# Substitutions in a minibinder against a TraR/DksA family regulator

The target is a TraR/DksA family transcriptional regulator from Rhodanobacteraceae.

Target sequence: MKEHPDFDKAFLATQRHRLIGMRDELLSMANFASHEQSDLQREAGGEAHDDADSAERLAIEENNEAQLSALTRRLAKIKRAIEKIDTGSYGISDRSGEPITRARLLAMPEAIYAAHEA

Starting binder sequence: MSEQERAGARNFARLKAEIFTLLINLVQRRLDIAIRKAGNGSPEARRHIAALKEFIASLKRSLEAARRVA

Backbone model:
């Protein structure tokens, strides 16, 4: 398994710790949001039918779904970054194989692409 | 803490603020439903509504804290 030669064990351990904390915080909020949205859809389905309130509600639900989807994608990057630390490829772009700078990884621990590729 | 690490903390705080905004939105809709269902305002219904209002207040404090860091 290939390790990026510019990153020592202390840096990787620090980044792994940061990523785990980020994952745990976001996963907790995402799980709560997903559960609440599911519950709201069940409750709303019993009360509103084809009126102005229904149209406004659908627009809000669509926005909430988009936000939840974006959160899920961010979580996937965090999980992938942890996996890359564990398999020795952290700091190497999943898209090009190019190095990801230390500065970028400090500002965005979950980065899996180089800045010009994102 | 380096400047890049501080930027990272600000980036994460902005993300959390977006999520707290989403959570507030969802719980406010739950509160609206609870108010409509309360009708007669039973003690149980009033306690549920009060709890939802307090939860929203807590989420708003979390949102504000995240925005101060962002």
């Amino acid at each position: 398994m290939k390790e990026h030669p510019d990153f020592d064990k202390a840096f990787l351990a620090t980044q792994r710790h940061r990523l785990i904390g980020m994952r745990d915080e976001l996963l907790s909020m995402a799980n709560f949001a997903s559960h609440e949205q599911s519950d709201l859809q069940r409750e709303a389905g019993g009360e509103a039918h084809d009126d102005a309130d229904s149209a406004e509600r659908l627009a809000i639900e669509e926005n909430n779904e988009a936000q939840l989807s974006a959160l899920t994608r961010r979580l996937a990057k965090i999980k992938r970054a942890i996996e890359k630390i564990d398999t020795g490829s952290y700091g190497i772009s999943d898209r090009s194989g190019e190095p990801i700078t230390r500065a970028r990884l400090l500002a965005m621990p979950e980065a899996i692409y180089a800045a010009h590729e994102a | 803490m380096s400047e890049q690490e501080r930027a990272g903390a600000r980036n994460f705080a902005r993300l959390k603020a977006e999520i707290f905004t989403l959570l507030i939105n969802l719980v406010q809709r739950r509160l609206d439903i609870a108010i409509r269902k309360a009708g007669n305002g039973s003690p149980e219904a009033r306690r549920h509504i009060a709890a939802l209002k307090e939860f929203i207040a807590s989420l708003k404090r979390s949102l504000e804290a995240a925005r101060r860091v962002a």

All structures and outcomes here are computed rather than measured, and real binding may differ.

## F12L and R30L

Per the model, binding after F12L and R30L moves sharply downward from the starting design, the first baseline. In the binder's first helix, Phe12 lies against target Met22, Glu25 and Leu26, while Arg30 forms salt bridges with target Glu36, Asp39 and Glu43. Leucine supplies neither the broad ring nor the positive charge. The mutant cannot be placed reliably on the target, and either substitution may be responsible.

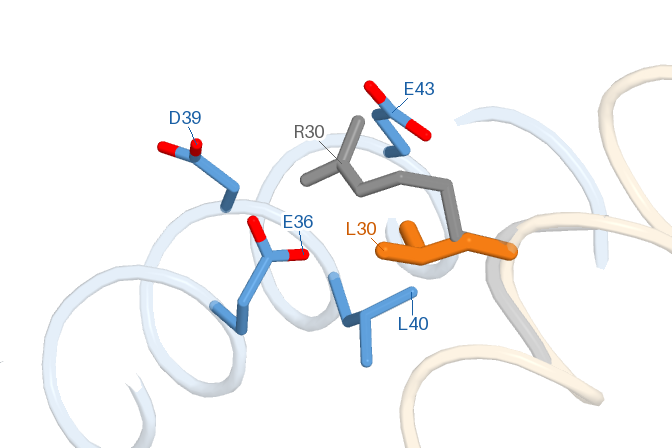
R30L overlaid on the baseline pose near target Glu36, Asp39, Leu40 and Glu43, with the old side chain gray, the new orange and target residues blue. In every panel, a dashed line is a polar contact in that particular model; the description keeps to bonds found in a majority of the models.

## Q4E, R29E and E44S

Following Q4E, R29E and E44S, predicted binding is greatly reduced. In the baseline, Gln4 touches target Ala103 and Leu106, Arg29 pairs with target Glu61, and Glu44, in the second helix, has no lasting partner. Glutamate at 29 might repel Glu61, although target Arg57 is also near. Without a dependable pose, the cause remains open.

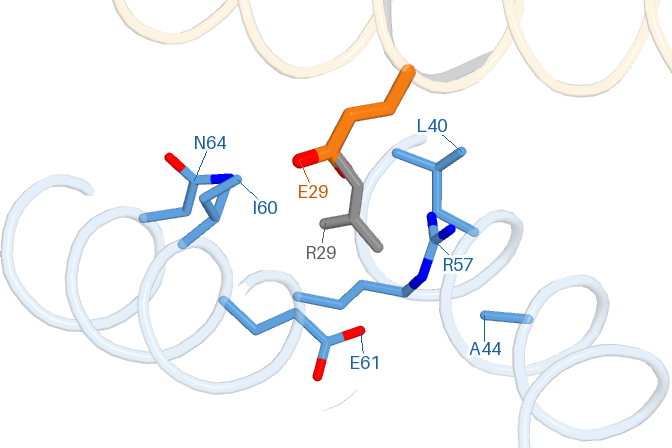
R29E overlaid on the baseline pose near target Leu40, Arg57 and Glu61.

## L15F, L26R and R29K

According to the prediction, L15F, L26R and R29K make the binder better at holding the target. Binder Phe15 keeps leucine's contacts with target Leu26 and Arg74 and adds Ala70 and Leu71, suggesting that the ring fills this largely nonpolar patch more fully. Binder Arg26 trades some packing for hydrogen bonds to target Gln37 and the Ala33 backbone. Binder Lys29 stays against target Leu40, losing the Glu61 salt bridge but also the close approach to positively charged Arg57.

No single substitution can take the credit, and all three enter the new baseline.

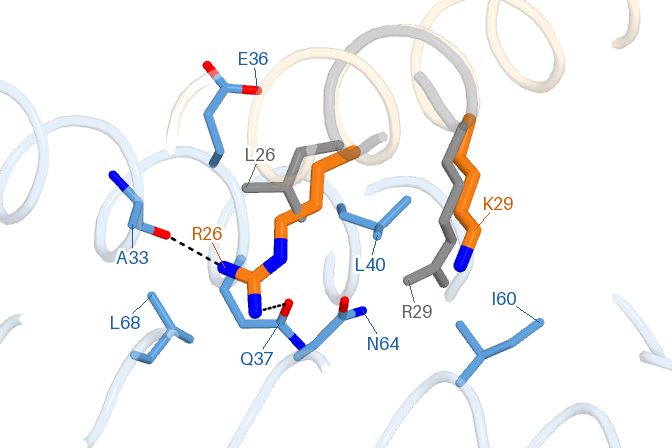
L26R and R29K among target residues including Ala33, Gln37 and Leu40.

## F12W and L23F

The binder is altered by F12W and L23F, and its modelled grip is much loosened. Binder Trp12 retains target Met22 and Leu26, reaches Arg74 and Ile78, and hydrogen-bonds to Glu25. Binder residue 23, however, leaves target Phe32 and Ala33 for Met29, and hydrogen bonds to target Arg74 and Gln37 disappear elsewhere. The bulkier side chains may disturb how the helix sits, outweighing the local gains.

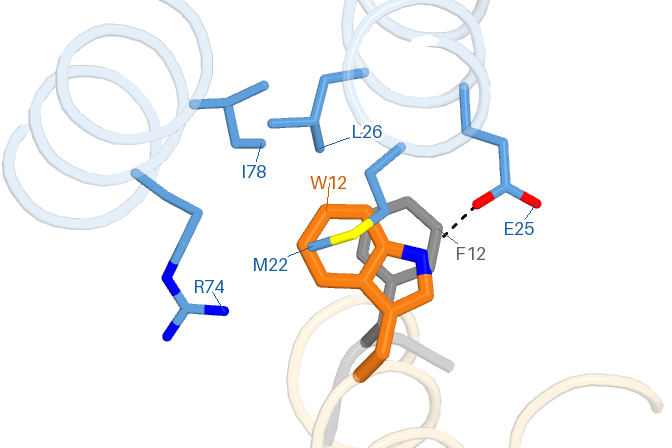
F12W with target Met22, Glu25, Leu26, Arg74 and Ile78.

## F15Q

In the model, binding after F15Q falls far below the baseline. A flexible polar amide replaces the ring that lies among target Leu26, Ala70, Leu71 and Arg74, and no trustworthy bound arrangement emerges. Because the substitution stands alone, it points to binder Phe15 as an anchor, probably through nonpolar packing.

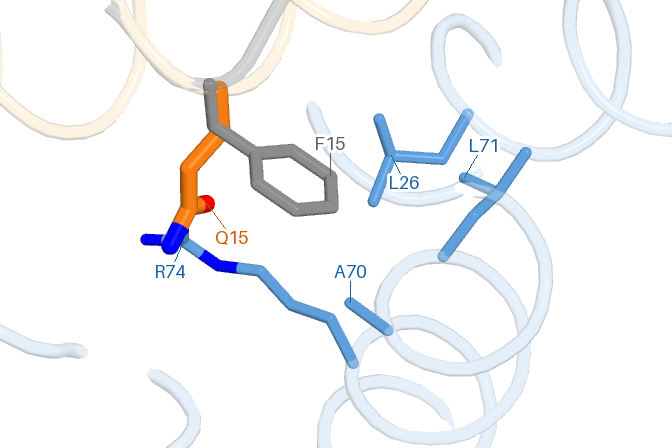
F15Q overlaid on the baseline pose with target Leu26, Ala70, Leu71 and Arg74.

## L22V

Following L22V, computed binding is enhanced. Midway along the first helix, valine meets the same target residues as leucine: Asn64, Gln67 and Leu68. Elsewhere, binder Val27 and Leu59 gain contact with target Phe32, while binder Phe55 eases off target Glu36. The shorter side chain may let the helices settle more favorably, though its own contacts do not explain the gain. Val22 joins the baseline.

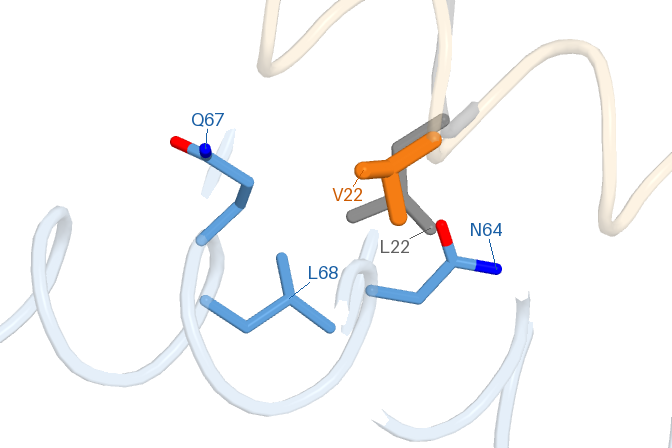
L22V with target Asn64, Gln67 and Leu68.

## F15E, I33W and F55N

The prediction is that F15E, I33W and F55N leave the binder worse at holding the target. Binder Glu15 forms a salt bridge with target Arg74 but gives up Leu26, Ala70 and Leu71. Binder Trp33 only grazes target Glu47 and Arg57, whereas isoleucine rests on Glu43 and Ala44, and binder Asn55 meets target Phe32. The binder also shifts position. Lost packing at 15 is a plausible cause, but the effects cannot be separated.

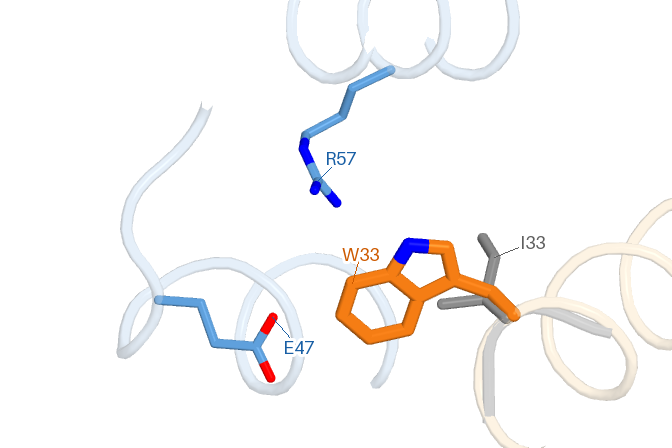
I33W near target Glu47 and Arg57, with the baseline binder overlaid on the mutant pose.

## G8L and F15I

With G8L and F15I, the binder's expected grip loosens greatly. Binder Gly8 scarcely reaches target Ala107, while Leu8 contacts Arg18, Ala107 and Pro109. Binder Ile15 keeps target Leu26 and Arg74 but loses Ala70 and Leu71. The pose changes, with binder Asn11 moving its hydrogen bond from target Arg74 to the Ala107 backbone. Added bulk at 8, poorer filling at 15, or both could account for the result.

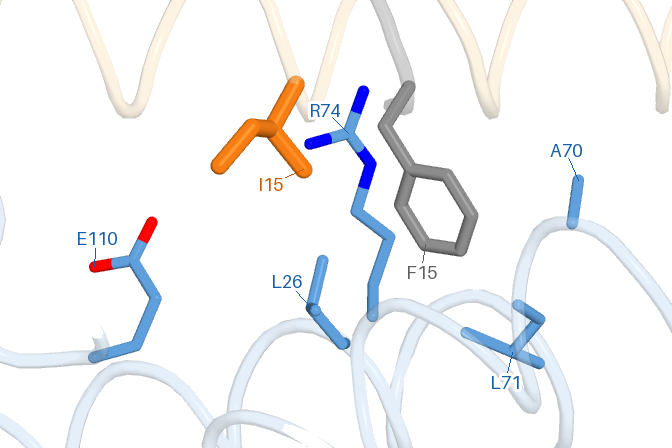
F15I with target Leu26, Ala70, Leu71, Arg74 and Glu110.

## F15W

Per the model, binding after F15W drops steeply from the baseline. Tryptophan still touches target Leu26, Leu71 and Arg74, but not Ala70. Along the helix, binder Asn11, Val22 and Leu23 lose their respective contacts with target Arg74, Leu68 and Met29. Aromatic character alone thus seems insufficient: the larger ring probably fits only at its neighbors' expense.

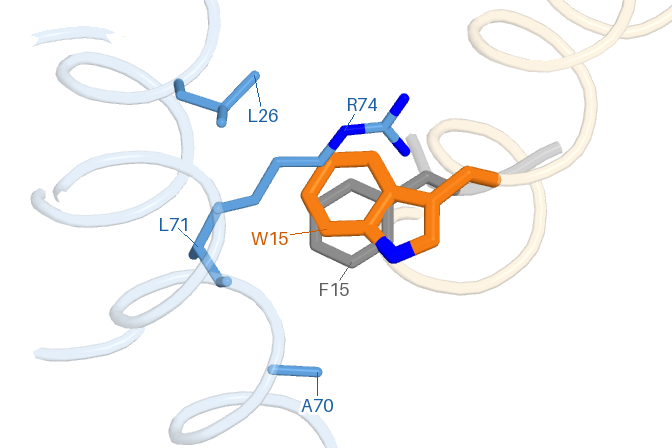
F15W with target Leu26, Ala70, Leu71 and Arg74.

## Q4E, N11S and K29R

Following Q4E, N11S and K29R, modelled binding is strongly reduced. Binder Glu4 keeps target Leu106 but loses Ala103, and the short Ser11 lacks asparagine's hydrogen bond to target Arg74. Binder Arg29 finds no stable partner, whereas the baseline's Lys29 lies on target Leu40 and now also pairs with Glu61. Each substitution removes an interaction, so the blame may be shared.

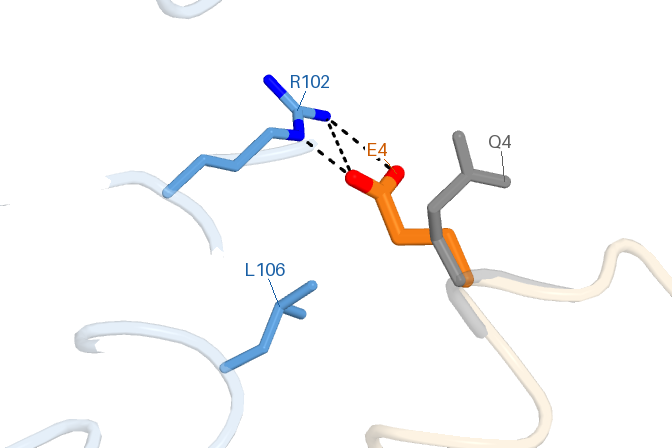
Q4E near target Arg102 and Leu106, with the baseline binder overlaid on the mutant pose.

## E18A

According to the prediction, E18A makes the binder hardly better or worse at holding the target. Binder Glu18 leans on target Gln67, which alanine only brushes, and binder Ile33 loses contact with target Glu43. These contacts appear to contribute little. The baseline keeps Glu18.

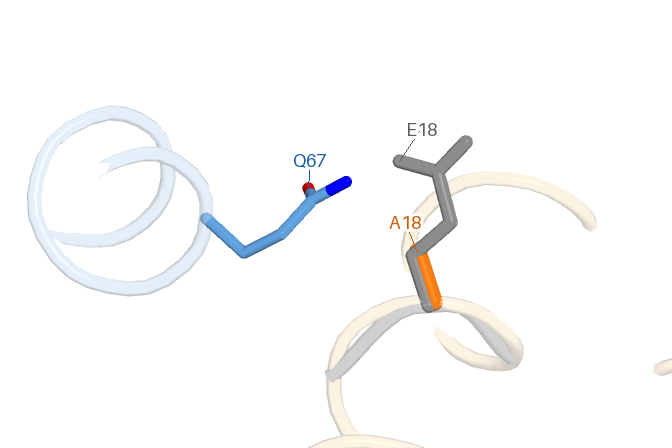
E18A beside target Gln67.

## I33A and F55L

The binder receives I33A and F55L, and its computed grip stays about as it was. Alanine at 33, late in the first helix, gives up contact with target Glu43 and Ala44. In the second helix, Leu55 meets target Phe32, whereas Phe55 only skims Glu36. Both changes may be minor, or they may cancel. Neither is carried forward.

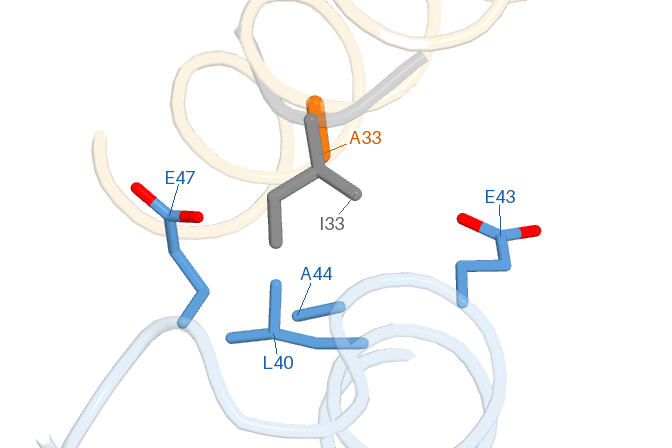
I33A with target Leu40, Glu43, Ala44 and Glu47.

## K16W

After K16W, modelled binding moves far downward relative to the baseline. Binder Lys16 lies along target Glu25 and Met29 and forms a salt bridge with Glu25, an arrangement suited to a slender chain with a charged tip. Tryptophan removes the charge and adds rigid bulk. Either could matter, but the mutant yields no reliable complex to inspect.

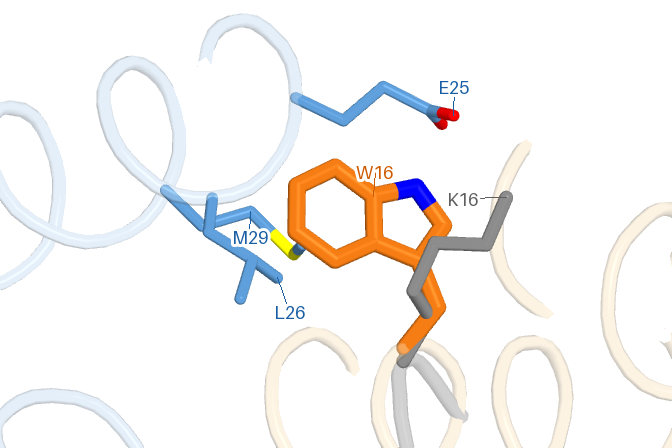
K16W overlaid on the baseline pose with target Glu25, Leu26 and Met29.

## R26L and F55K

Following R26L and F55K, predicted binding is enhanced. Binder position 26 returns to its starting leucine, exchanging hydrogen bonds to target Ala33 and Gln37 for packing against Ala33, Glu36 and Gln37. From the second helix, Lys55 forms a salt bridge with target Glu36, which phenylalanine hardly reaches.

Binder Arg30 loses its packing against that glutamate, and binder His48 its hydrogen bond to target Glu43. A positive charge plausibly suits this acidic stretch, although its effect is not isolated from the leucine's. Both substitutions enter the baseline.

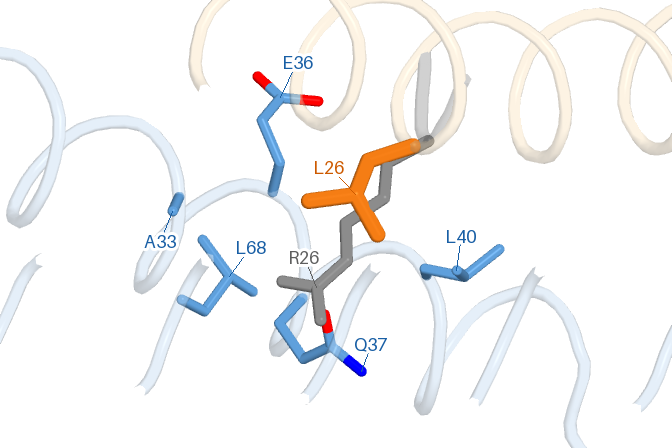
R26L with target Ala33, Glu36, Gln37, Leu40 and Leu68.

## E18I

By the prediction, E18I leaves the binder about equally able to hold the target. Isoleucine rests on target Gln67 as glutamate does, and binder Phe12 gains contact with target Glu25. Together with E18A, this suggests that position 18 needs neither a charge nor a particular size. The baseline is unchanged.

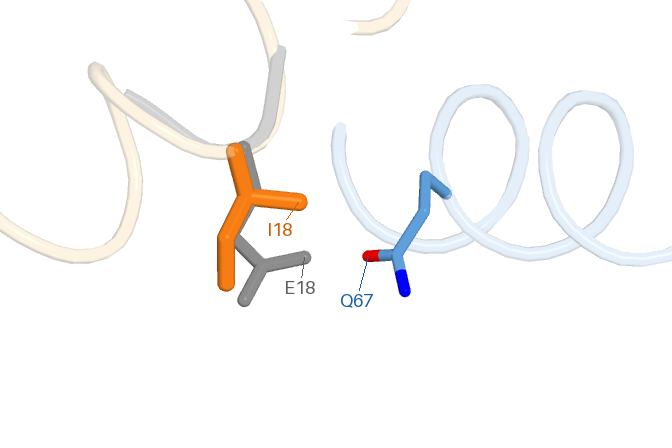
E18I beside target Gln67.

## V27A

The binder is altered by V27A, and its predicted grip is essentially preserved. Binder Val27 contacts target Phe32 and Glu36, while alanine keeps only a faint touch on Glu36. Binder Leu26 loses target Ala33, but binder Lys55 gains target Phe32, perhaps compensating. The baseline retains Val27.

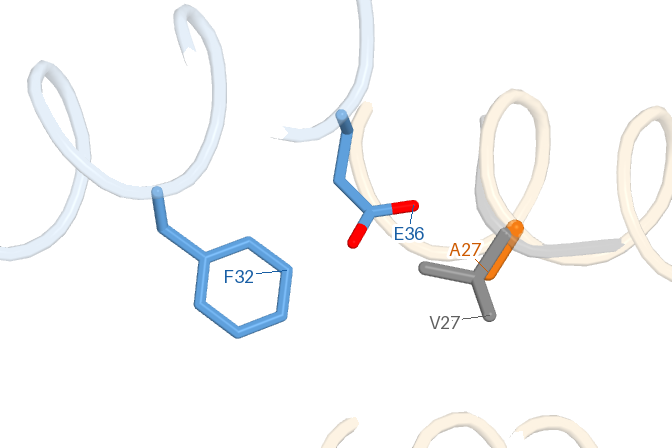
V27A with target Phe32 and Glu36.

## L15F, L22V, R29K and F55K together

The highest-ranked design is the baseline established by R26L and F55K. It differs from the start by L15F, L22V, R29K and F55K, is predicted to bind far better, and has a confidently modelled interface.

Final binder sequence: MSEQERAGARNFARFKAEIFTVLINLVQKRLDIAIRKAGNGSPEARRHIAALKEKIASLKRSLEAARRVA

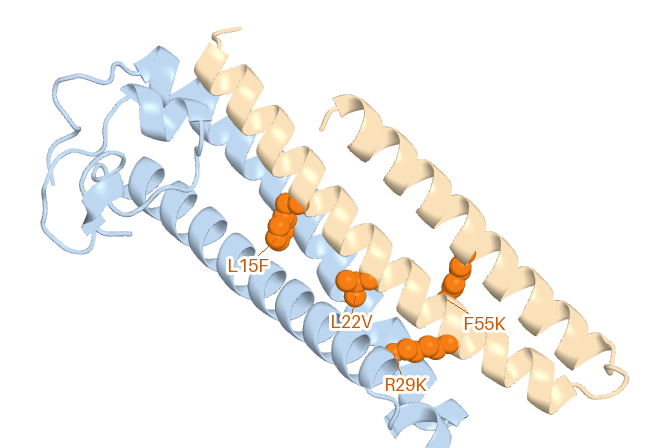
The final complex, with the target pale blue, the binder pale orange and side chains that differ from the start as orange spheres.

## What the predictions favor

The predictions favor a first helix that carries most of the interface, with a nonpolar face of Phe12, Phe15, Ile19, Phe20 and Leu23 covering target Met22, Leu26, Met29, Phe32, Ala33 and Leu71. Fit appears to matter more than bulk. At binder position 15, phenylalanine far outranks both glutamine and tryptophan, and at 22, valine outranks leucine.

Around this face, the favored binder offers positive side chains to the target's acids: Lys16 to Glu25, Lys29 to Glu61, Arg30 to Glu36, Asp39 and Glu43, and Lys55 to Glu36. It also has leucine at 26 and a hydrogen bond from Asn11 to target Arg74. Of these positions, only 16 is tested alone.

Binder positions 18 and 27, and perhaps 33, tolerate alanine. The predictions argue against polar or oversized residues at 15 and against tryptophan at 16. Less certainly, because the evidence comes from combined substitutions, they also disfavor extra bulk at 8, 12 and 23, glutamate at 4, and loss of positive charge at 29 or 30.